A proline, its rigid ring set in a loop between a phenylalanine and an asparagine, marked the site studied here on a transcriptional regulator from Paenibacillaceae. The binder was a nanobody of 124 residues. All structures and effects described came from a predictive model and may not reflect real binding.

Target sequence: MTVILKPGVLDNLRNDMKMNDQEFSEFIGVSRSQLWRAKLPAVDKRFSLGKDFIAKVLAAFPNRTFEDIFFLDKVSHVCDKEISA

Starting binder sequence: QVQLQESGGGLVQTGGSLRLSCKASGRTVRIKTLAWSRQAPGKQREFVASIHRFEDITYYSGSVKGRFTVSRDNAKETVYLQMNDLKPEDSAVYYCAASTRTGELTLPGDYDYWGRGTQVTVSS

Predicted complex (target, then binder):
């Protein structure tokens, strides 16, 4: 099981705030690299989204819950074998 | 690196209204909270109200809740304090403050930047 970003949620927040990626990462308190990695598909070897990133995002947007921004992807390994069949 | 400039203070009668403005400039990208505090002569600086820079989250001290409203206009990088039903006890220098943190930040040490203040005097 892997925590991933809900599609488009952080990008919409950034756009609403009229920030580029550099400004947005600085606002949240993460590096541009960490922000970029968190947006990658979960199957990408460069993907990275840990508890520190989650905590900083939620601290920056106190009206948002974990479920507003993130999603627990629980099907990636189980479904791959069934689909192949 | 962040400059805060208050305006709108003055003399007003008891029961009257006044609106303060605070313009933020400089490197504001990390600012998450803007706030108002006040200090009357011989008293410690006290928290009045705060607002999150981008979300609709406000906090008020008990002494002003229901009478004062904090708001913002991000296009102008300005925060406002609408003060209604003013009382002599509201007379003070009002300071704008900014923080890189969020939450209910009621202590002066919670704020990283301060304005020079604007005087509000409420006459009997």
């Amino acid at each position: 099981m892997t925590v991933i970003l809900k599609p488009g949620v952080l990008d919409n927040l950034r756009n609403d705030m009229k920030m580029n990626d550099q400004e947005f990462s600085e606002f949240i308190g993460v590096s541009r690299s960490q922000l970029w990695r968190a947006k990658l598909p979960a199957v990408d070897k460069r993907f990275s989204l840990g508890k520190d990133f989650i905590a900083k995002v939620l601290a920056a947007f106190p009206n948002r819950t974990f479920e507003d921004i993130f999603f627990l992807d629980k099907v990636s390994h189980v479904c791959d074998k069934e689909i192949s069949a | 690196q962040v400059q805060l400039q208050e305006s709108g203070g003055g003399l007003v009668q008891t029961g009257g209204s006044l609106r303060l403005s605070c313009k933020a400039s400089g490197r504001t990208v990390r600012i998450k909270t803007l706030a108002w505090s006040r200090q009357a002569p011989g008293k410690q600086r006290e928290f009045v109200a705060s607002i999150h820079r981008f979300e609709d989250i406000t906090y008020y001290s008990g002494s002003v809740k229901g009478r004062f409203t904090v708001s913002r206009d991000n296009a102008k990088e300005t925060v406002y304090l609408q003060m209604n039903d003013l009382k002599p006890e509201d007379s003070a220098v009002y300071y704008c403050a900014a923080s890189t943190r969020t939450g209910e930040l009621t202590l002066p040490g919670d704020y990283d930047y301060w304005g020079r203040g604007t005087q509000v005097t409420v006459s009997s």

Residues were numbered sequentially along each chain, without an antibody numbering scheme. On the target, Pro62 and its neighbours Phe61 and Asn63 adjoined the helical Ala59 and Ala60. The site also included a nonpolar patch of Met17, Met19 and Phe27, and the acidic Glu23 and Glu26.

The binder's CDR1 faced the glutamates, and its Lys32 lay against target Phe27 and Ala60, hydrogen bonding to the Phe27 backbone. CDR2 spanned the nonpolar patch and the proline loop, with His52 touching target Pro62 and hydrogen bonding to the Ala60 backbone. CDR3 also reached the proline. Each trial edited the best design so far, called the reference.

## Trial 1: position 29

V29L lengthened binder Val29 in CDR1, which rested against target Glu23 and Glu26. The edit pushed predicted binding downward, and the starting design remained the reference. The variant could not be placed reliably on the target. Leucine branches farther from the backbone than valine and may have fitted less well against the helix.

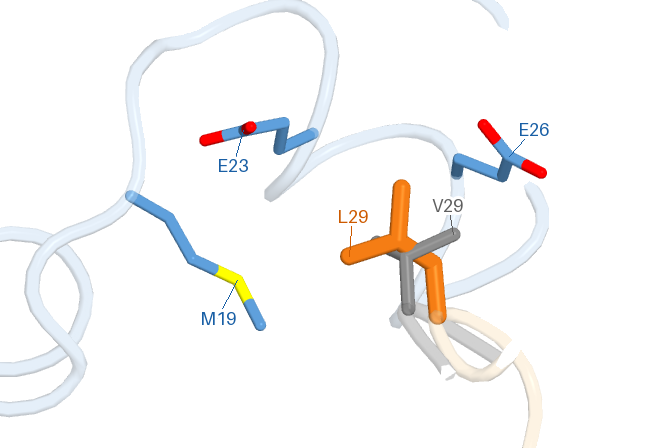
V29L is shown with target Met19, Glu23 and Glu26, with the old side chain gray, the new one orange and target residues blue. Throughout, dashed lines are the polar contacts of just the one model drawn; the discussion ignores those that don't recur across predictions.

## Trial 2: position 102

T102A trimmed binder Thr102 in CDR3, which touched target Pro62 and hydrogen bonded to the backbone of Ala59. The predicted outcome was an improvement, and the variant became the reference. Ala102 kept the proline contact without the hydrogen bond. A small nonpolar side chain probably sat more easily beside the ring, and the bond appeared dispensable.

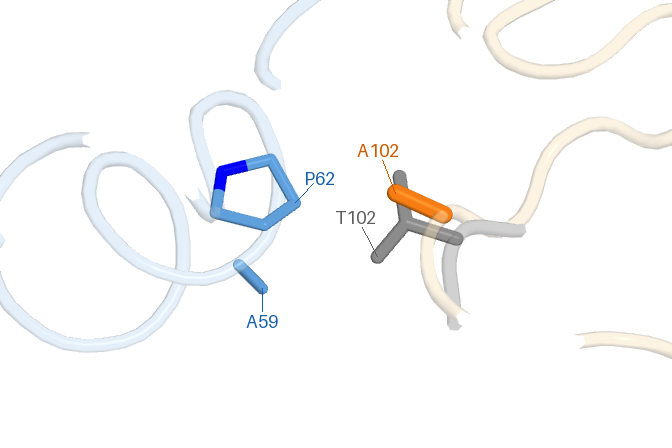
T102A is shown with target Ala59 and Pro62.

## Trial 3: positions 57 and 112

I57Y+D112A changed binder Ile57 in CDR2, which lay against target Pro62 and Asn63, and Asp112 in CDR3, which had no lasting target contact. The pair improved modelled binding and was carried forward. Tyr57 met the same target residues, Ala112 stayed out of contact, and binder Asp56 gained a backbone hydrogen bond with target Asn63. Aromatic rings often stack well on proline, which offered a plausible reason, although neither edit was tested alone.

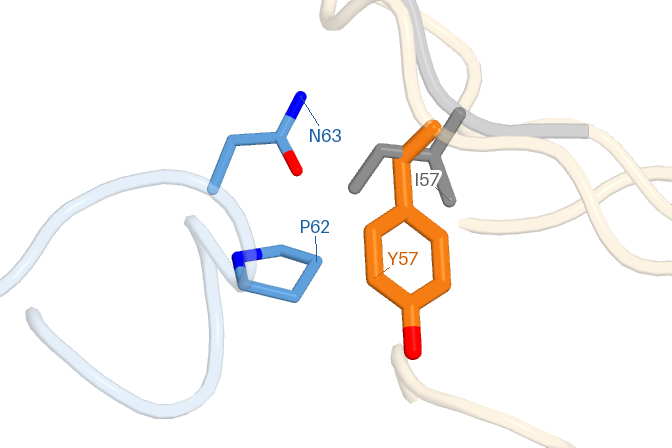
I57Y is shown with target Pro62 and Asn63.

## Trial 4: positions 29, 54 and 57

V29P+F54N+Y57F altered binder Val29 beside the target glutamates, Tyr57 on Pro62 and Asn63, and Phe54, a CDR2 residue lying on target Met17, Met19 and Phe27. The predicted verdict was much weaker binding, and the reference stood. No dependable arrangement of the complex emerged. A small polar asparagine would cover the nonpolar patch poorly, but the proline could also have distorted CDR1, and the lost tyrosine hydroxyl may have mattered.

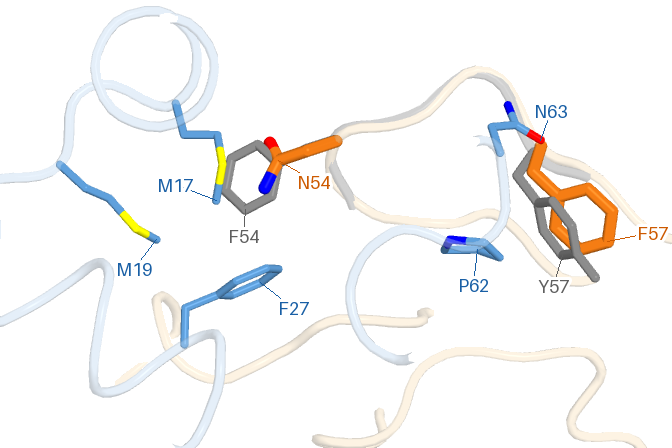
F54N and Y57F are overlaid on the earlier design's pose, with target Met17, Met19, Phe27, Pro62 and Asn63.

## Trial 5: positions 30, 55 and 57

R30N+E55I+Y57H replaced binder Arg30, which leaned on target Glu26, Tyr57 on the proline loop, and Glu55 in CDR2. That glutamate touched target Phe61 and Asn63, hydrogen bonded to the Asn63 backbone and formed a salt bridge with Arg64. The combination drove computed binding sharply downward and was discarded. The binder's position became uncertain. Losing the positive charge near Glu26 was one possible cause, inseparable here from the CDR2 changes.

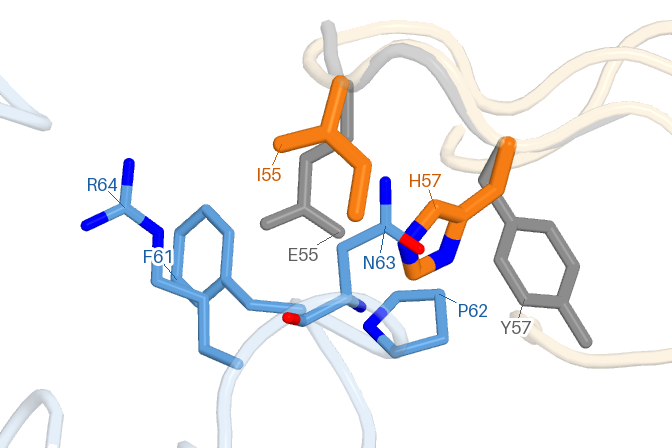
E55I and Y57H are overlaid on the earlier design's pose, with target Phe61, Pro62, Asn63 and Arg64.

## Trial 6: positions 31, 54 and 55

I31F+F54M+E55D changed binder Ile31 in CDR1, which only grazed target Phe27, along with Phe54 on the nonpolar patch and Glu55 beside Phe61, Asn63 and Arg64. The predicted outcome was a steep decline, leaving the reference in place. The model settled on no clear binding mode. Methionine lacked the flat ring, aspartate had a shorter reach and Phe31 added bulk, and any of these could have contributed.

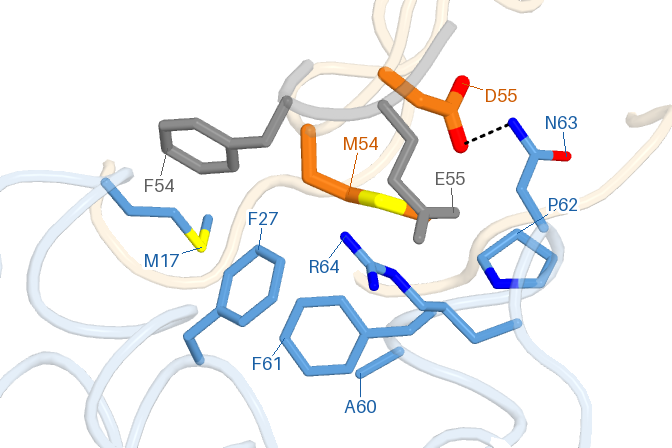
F54M and E55D are shown with target Met17, Phe27 and the stretch from Ala60 to Arg64.

## Trial 7: position 30

R30E reversed the charge of binder Arg30, which lay against target Glu26. This single edit greatly worsened modelled binding and was not kept. The new contacts could not be assigned with confidence. A carboxylate facing Glu26, with Glu23 nearby on the same helix, would probably have been repelled.

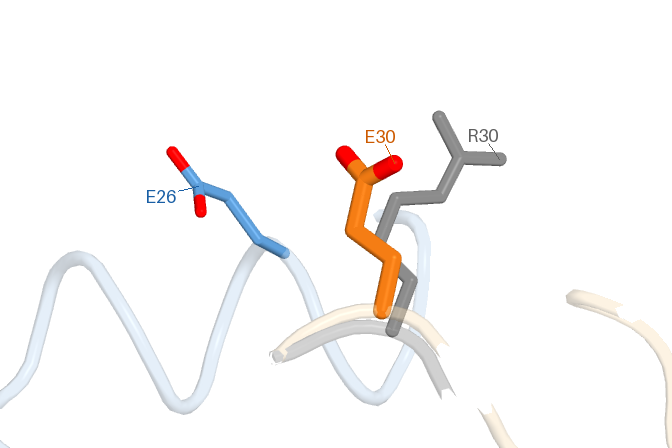
R30E is shown with target Glu26.

## Trial 8: positions 55, 104 and 109

E55V+E104R+G109S replaced binder Glu55, which met target Phe61, Asn63 and Arg64, together with Glu104 and Gly109 in CDR3, neither in steady contact with the target. The predicted verdict was improved binding, and this variant became the reference.

Val55 still lay against Phe61 and Asn63, but the Arg64 salt bridge and the hydrogen bonds from binder positions 55 and 56 to Asn63 were gone. Arg104 and Ser109 made no lasting contact. A compact nonpolar group may have suited Phe61 well enough to offset those losses, though the CDR3 edits could have shared the credit.

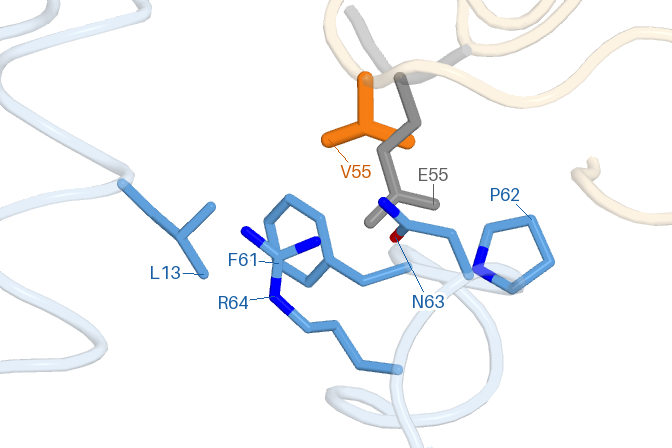
E55V is shown with target Leu13, Phe61, Pro62, Asn63 and Arg64.

## Trial 9: positions 54 and 104

F54Y+R104E added a hydroxyl to binder Phe54, on target Met17, Met19 and Phe27, and returned the noncontacting Arg104 to glutamate. Together they lowered predicted binding, and the reference was retained. Tyr54 touched the same patch and Glu104 stayed out of contact, so the contacts alone did not explain the decline. A hydroxyl in nonpolar surroundings, or a longer-range effect of the charge reversal, may have been responsible.

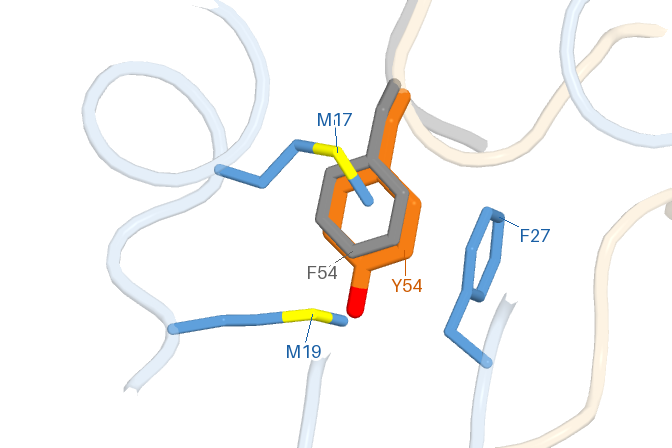
F54Y is shown with target Met17, Met19 and Phe27.

## Trial 10: positions 57 and 103

Y57W+G103A enlarged binder Tyr57, on target Pro62 and Asn63, and Gly103 in CDR3, which just brushed Pro62. The computed outcome was a large decline, and neither edit was kept. The binder had no well-defined placement. Both edits added volume near the proline and may have crowded it, and alanine could also have restricted the bend of CDR3.

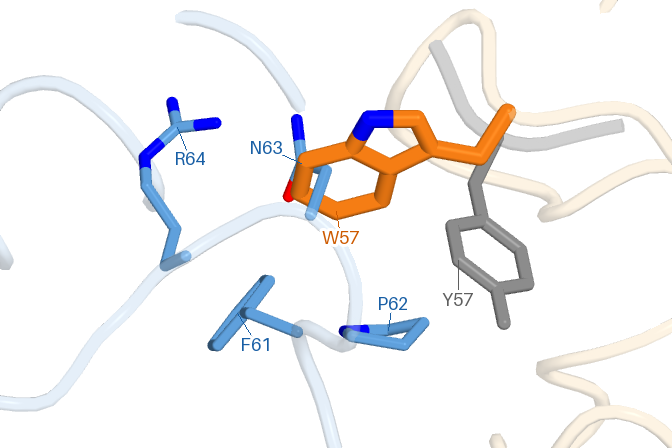
Y57W is overlaid on the earlier design's pose, with target Phe61, Pro62, Asn63 and Arg64.

## Trial 11: positions 30, 31 and 57

R30V+I31R+Y57R changed binder Arg30, which in this reference formed a salt bridge with target Glu26, Ile31 at the edge of Phe27, and Tyr57 on the proline loop. The set severely weakened modelled binding and was dropped. No trustworthy complex was obtained. Valine could not form the salt bridge, and an arginine one position along evidently did not rescue a variant that had also lost its ring at 57.

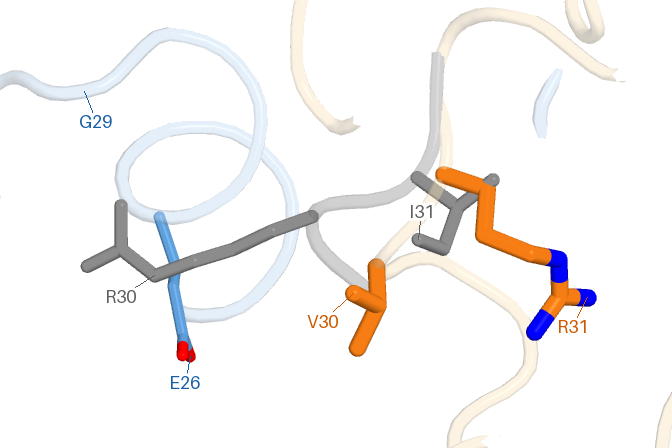
R30V and I31R are overlaid on the earlier design's pose, with target Glu26 and Gly29.

## Trial 12: position 55

V55H put an imidazole ring in place of binder Val55, which sat against target Phe61 and Asn63. The predicted verdict was far poorer binding, so valine stayed. The variant's contacts were unresolved. Since both glutamate and valine had been accommodated here, the bulk and shape of the rigid ring seemed a likelier problem than polarity alone.

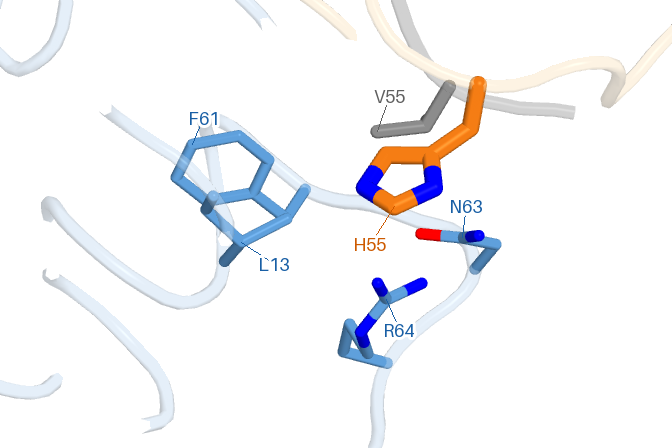
V55H is overlaid on the earlier design's pose, with target Leu13, Phe61, Asn63 and Arg64.

## Trial 13: position 57

Y57W, this time alone, enlarged the binder ring lying on target Pro62 and Asn63. It pushed predicted binding downward, and tyrosine was retained. Trp57 still reached both residues, so the contacts gave no clear reason, although the broader indole may have fitted less well. The decline was milder than in trial 10, suggesting that G103A had added to the loss there.

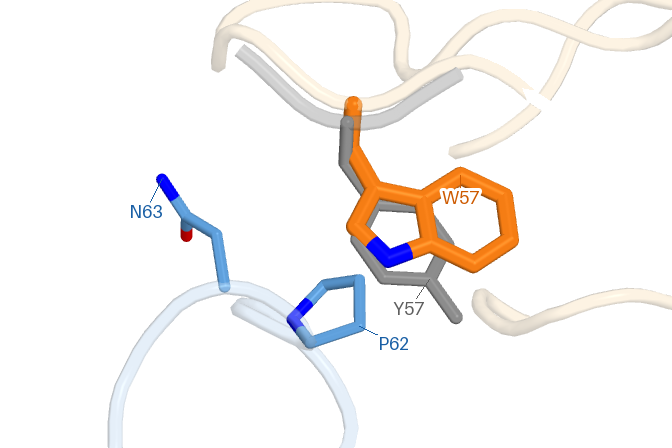
Y57W is shown with target Pro62 and Asn63.

## Trial 14: position 31

I31F, also alone, enlarged binder Ile31, which made only glancing contact with target Phe27. The modelled outcome was a severe decline, and the reference was unchanged. The binder could no longer be positioned with confidence. So marginal a contact hardly explained this, and Ile31 may instead have supported the shape of CDR1. This edit by itself could have accounted for the result of trial 6.

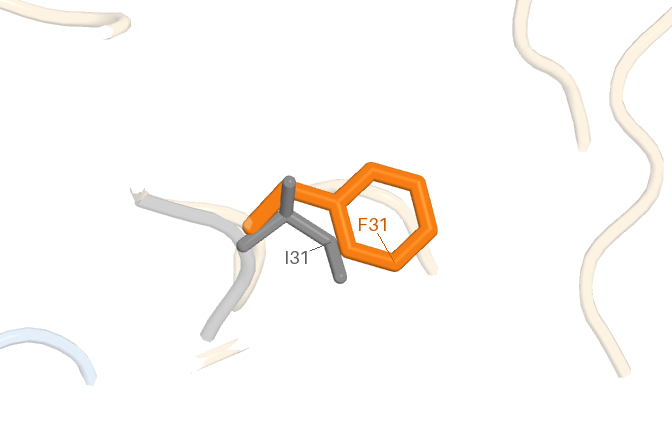
I31F is overlaid on the earlier design's pose, with no target residue close enough to be drawn.

## Trial 15: positions 30, 54 and 102

R30K+F54N+A102S changed binder Arg30, paired with target Glu26, Phe54 on the nonpolar patch, and Ala102, which by then touched both Ala60 and Pro62. These edits greatly reduced expected binding and were set aside. The model gave no reliable docking. Lysine preserved the charge but not arginine's geometry, while asparagine and serine brought polar groups to nonpolar surfaces. Their separate effects remained unknown.

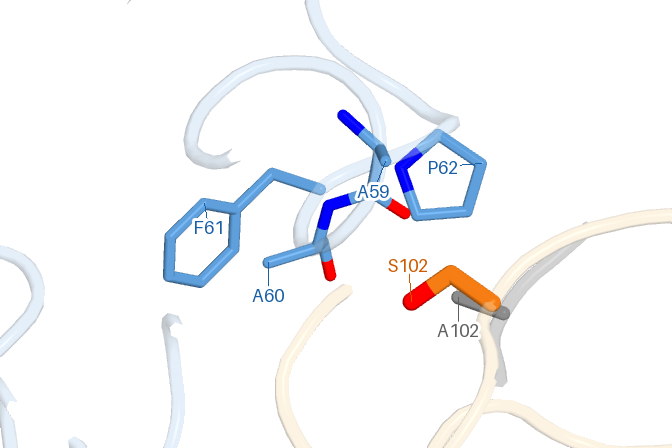
A102S is overlaid on the earlier design's pose, with target Ala59, Ala60, Phe61 and Pro62.

## Trial 16: positions 30, 31 and 103

R30Y+I31T+G103A replaced binder Arg30, the partner of target Glu26, along with Ile31 and Gly103, which lightly touched Phe27 and Pro62 respectively. The predicted verdict was much worse binding, and the reference held. The arrangement of the complex was again uncertain. Tyrosine could not supply the salt bridge, and the other edits may have disturbed the shapes of CDR1 and CDR3.

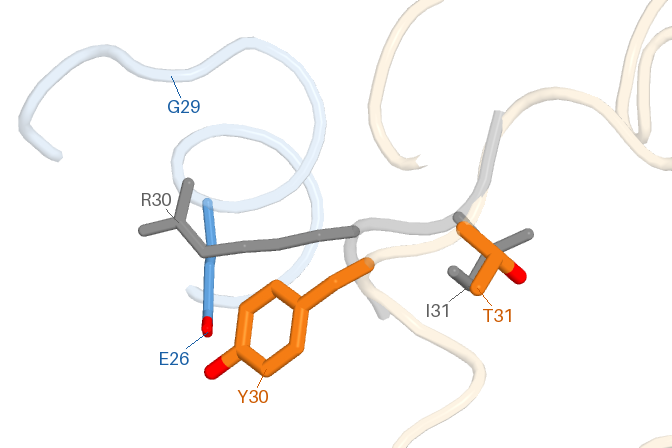
R30Y and I31T are overlaid on the earlier design's pose, with target Glu26 and Gly29.

## Trial 17: position 56

D56S removed the charge of binder Asp56 in CDR2, which only skimmed target Asn63. It sent computed binding steeply downward and was not adopted. No convincing bound position was found. The slight contact did not explain so large an effect, but the aspartate may have stabilized the turn presenting Phe54, Val55 and Tyr57.

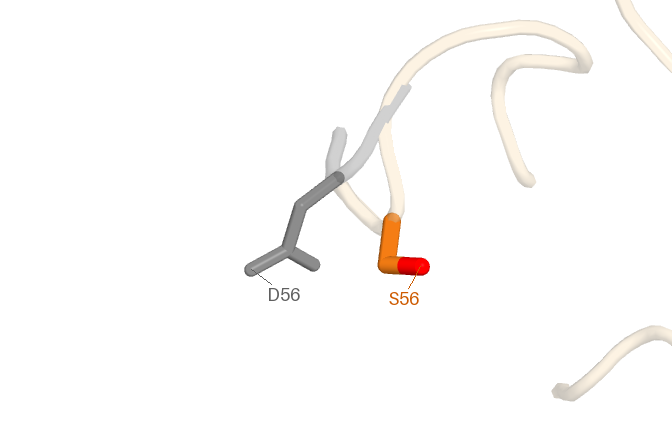
D56S is overlaid on the earlier design's pose, with no target residue close enough to be drawn.

## The final design and the site's preferences

The best design was that of trial 8, carrying E55V+I57Y+T102A+E104R+G109S+D112A. Its predicted binding was far better than that of the starting design, and its interface was modelled with confidence.

Final binder sequence: QVQLQESGGGLVQTGGSLRLSCKASGRTVRIKTLAWSRQAPGKQREFVASIHRFVDYTYYSGSVKGRFTVSRDNAKETVYLQMNDLKPEDSAVYYCAASTRAGRLTLPSDYAYWGRGTQVTVSS

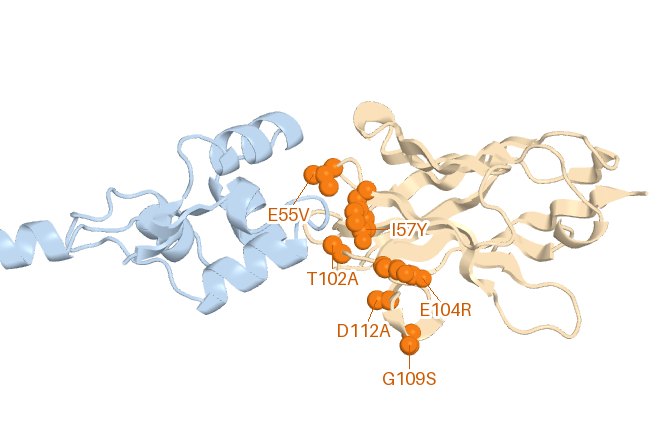
The whole final complex is shown with the target pale blue, the binder pale orange and the side chains that differ from the start as orange spheres.

The predictions favored close-fitting, largely nonpolar contacts around the target's proline loop. These came from a small alanine at binder position 102 against Ala60 and Pro62, a tyrosine at 57 on Pro62 and Asn63, and a compact valine at 55 against Phe61 and Asn63. Binder Phe54 covered target Met17, Met19 and Phe27, and no variant replacing it did better, though each carried other edits.

At the acidic helix, the predictions favored valine at binder position 29 and a positively charged arginine at 30 facing target Glu26. Binder Lys32 and His52 kept their hydrogen bonds to the target backbone but were never varied. Arg104, Ser109 and Ala112 made no steady contact, and their individual value was not established.

The changes to avoid, on these predictions, were a negative charge at binder position 30, the bulkier residues tried at 29, 31, 55 and 57, and, less certainly, polar groups at 54. Ile31, Asp56 and probably Gly103 appeared best left alone despite their slight contact with the target, perhaps because they shaped the loops that carried the interface.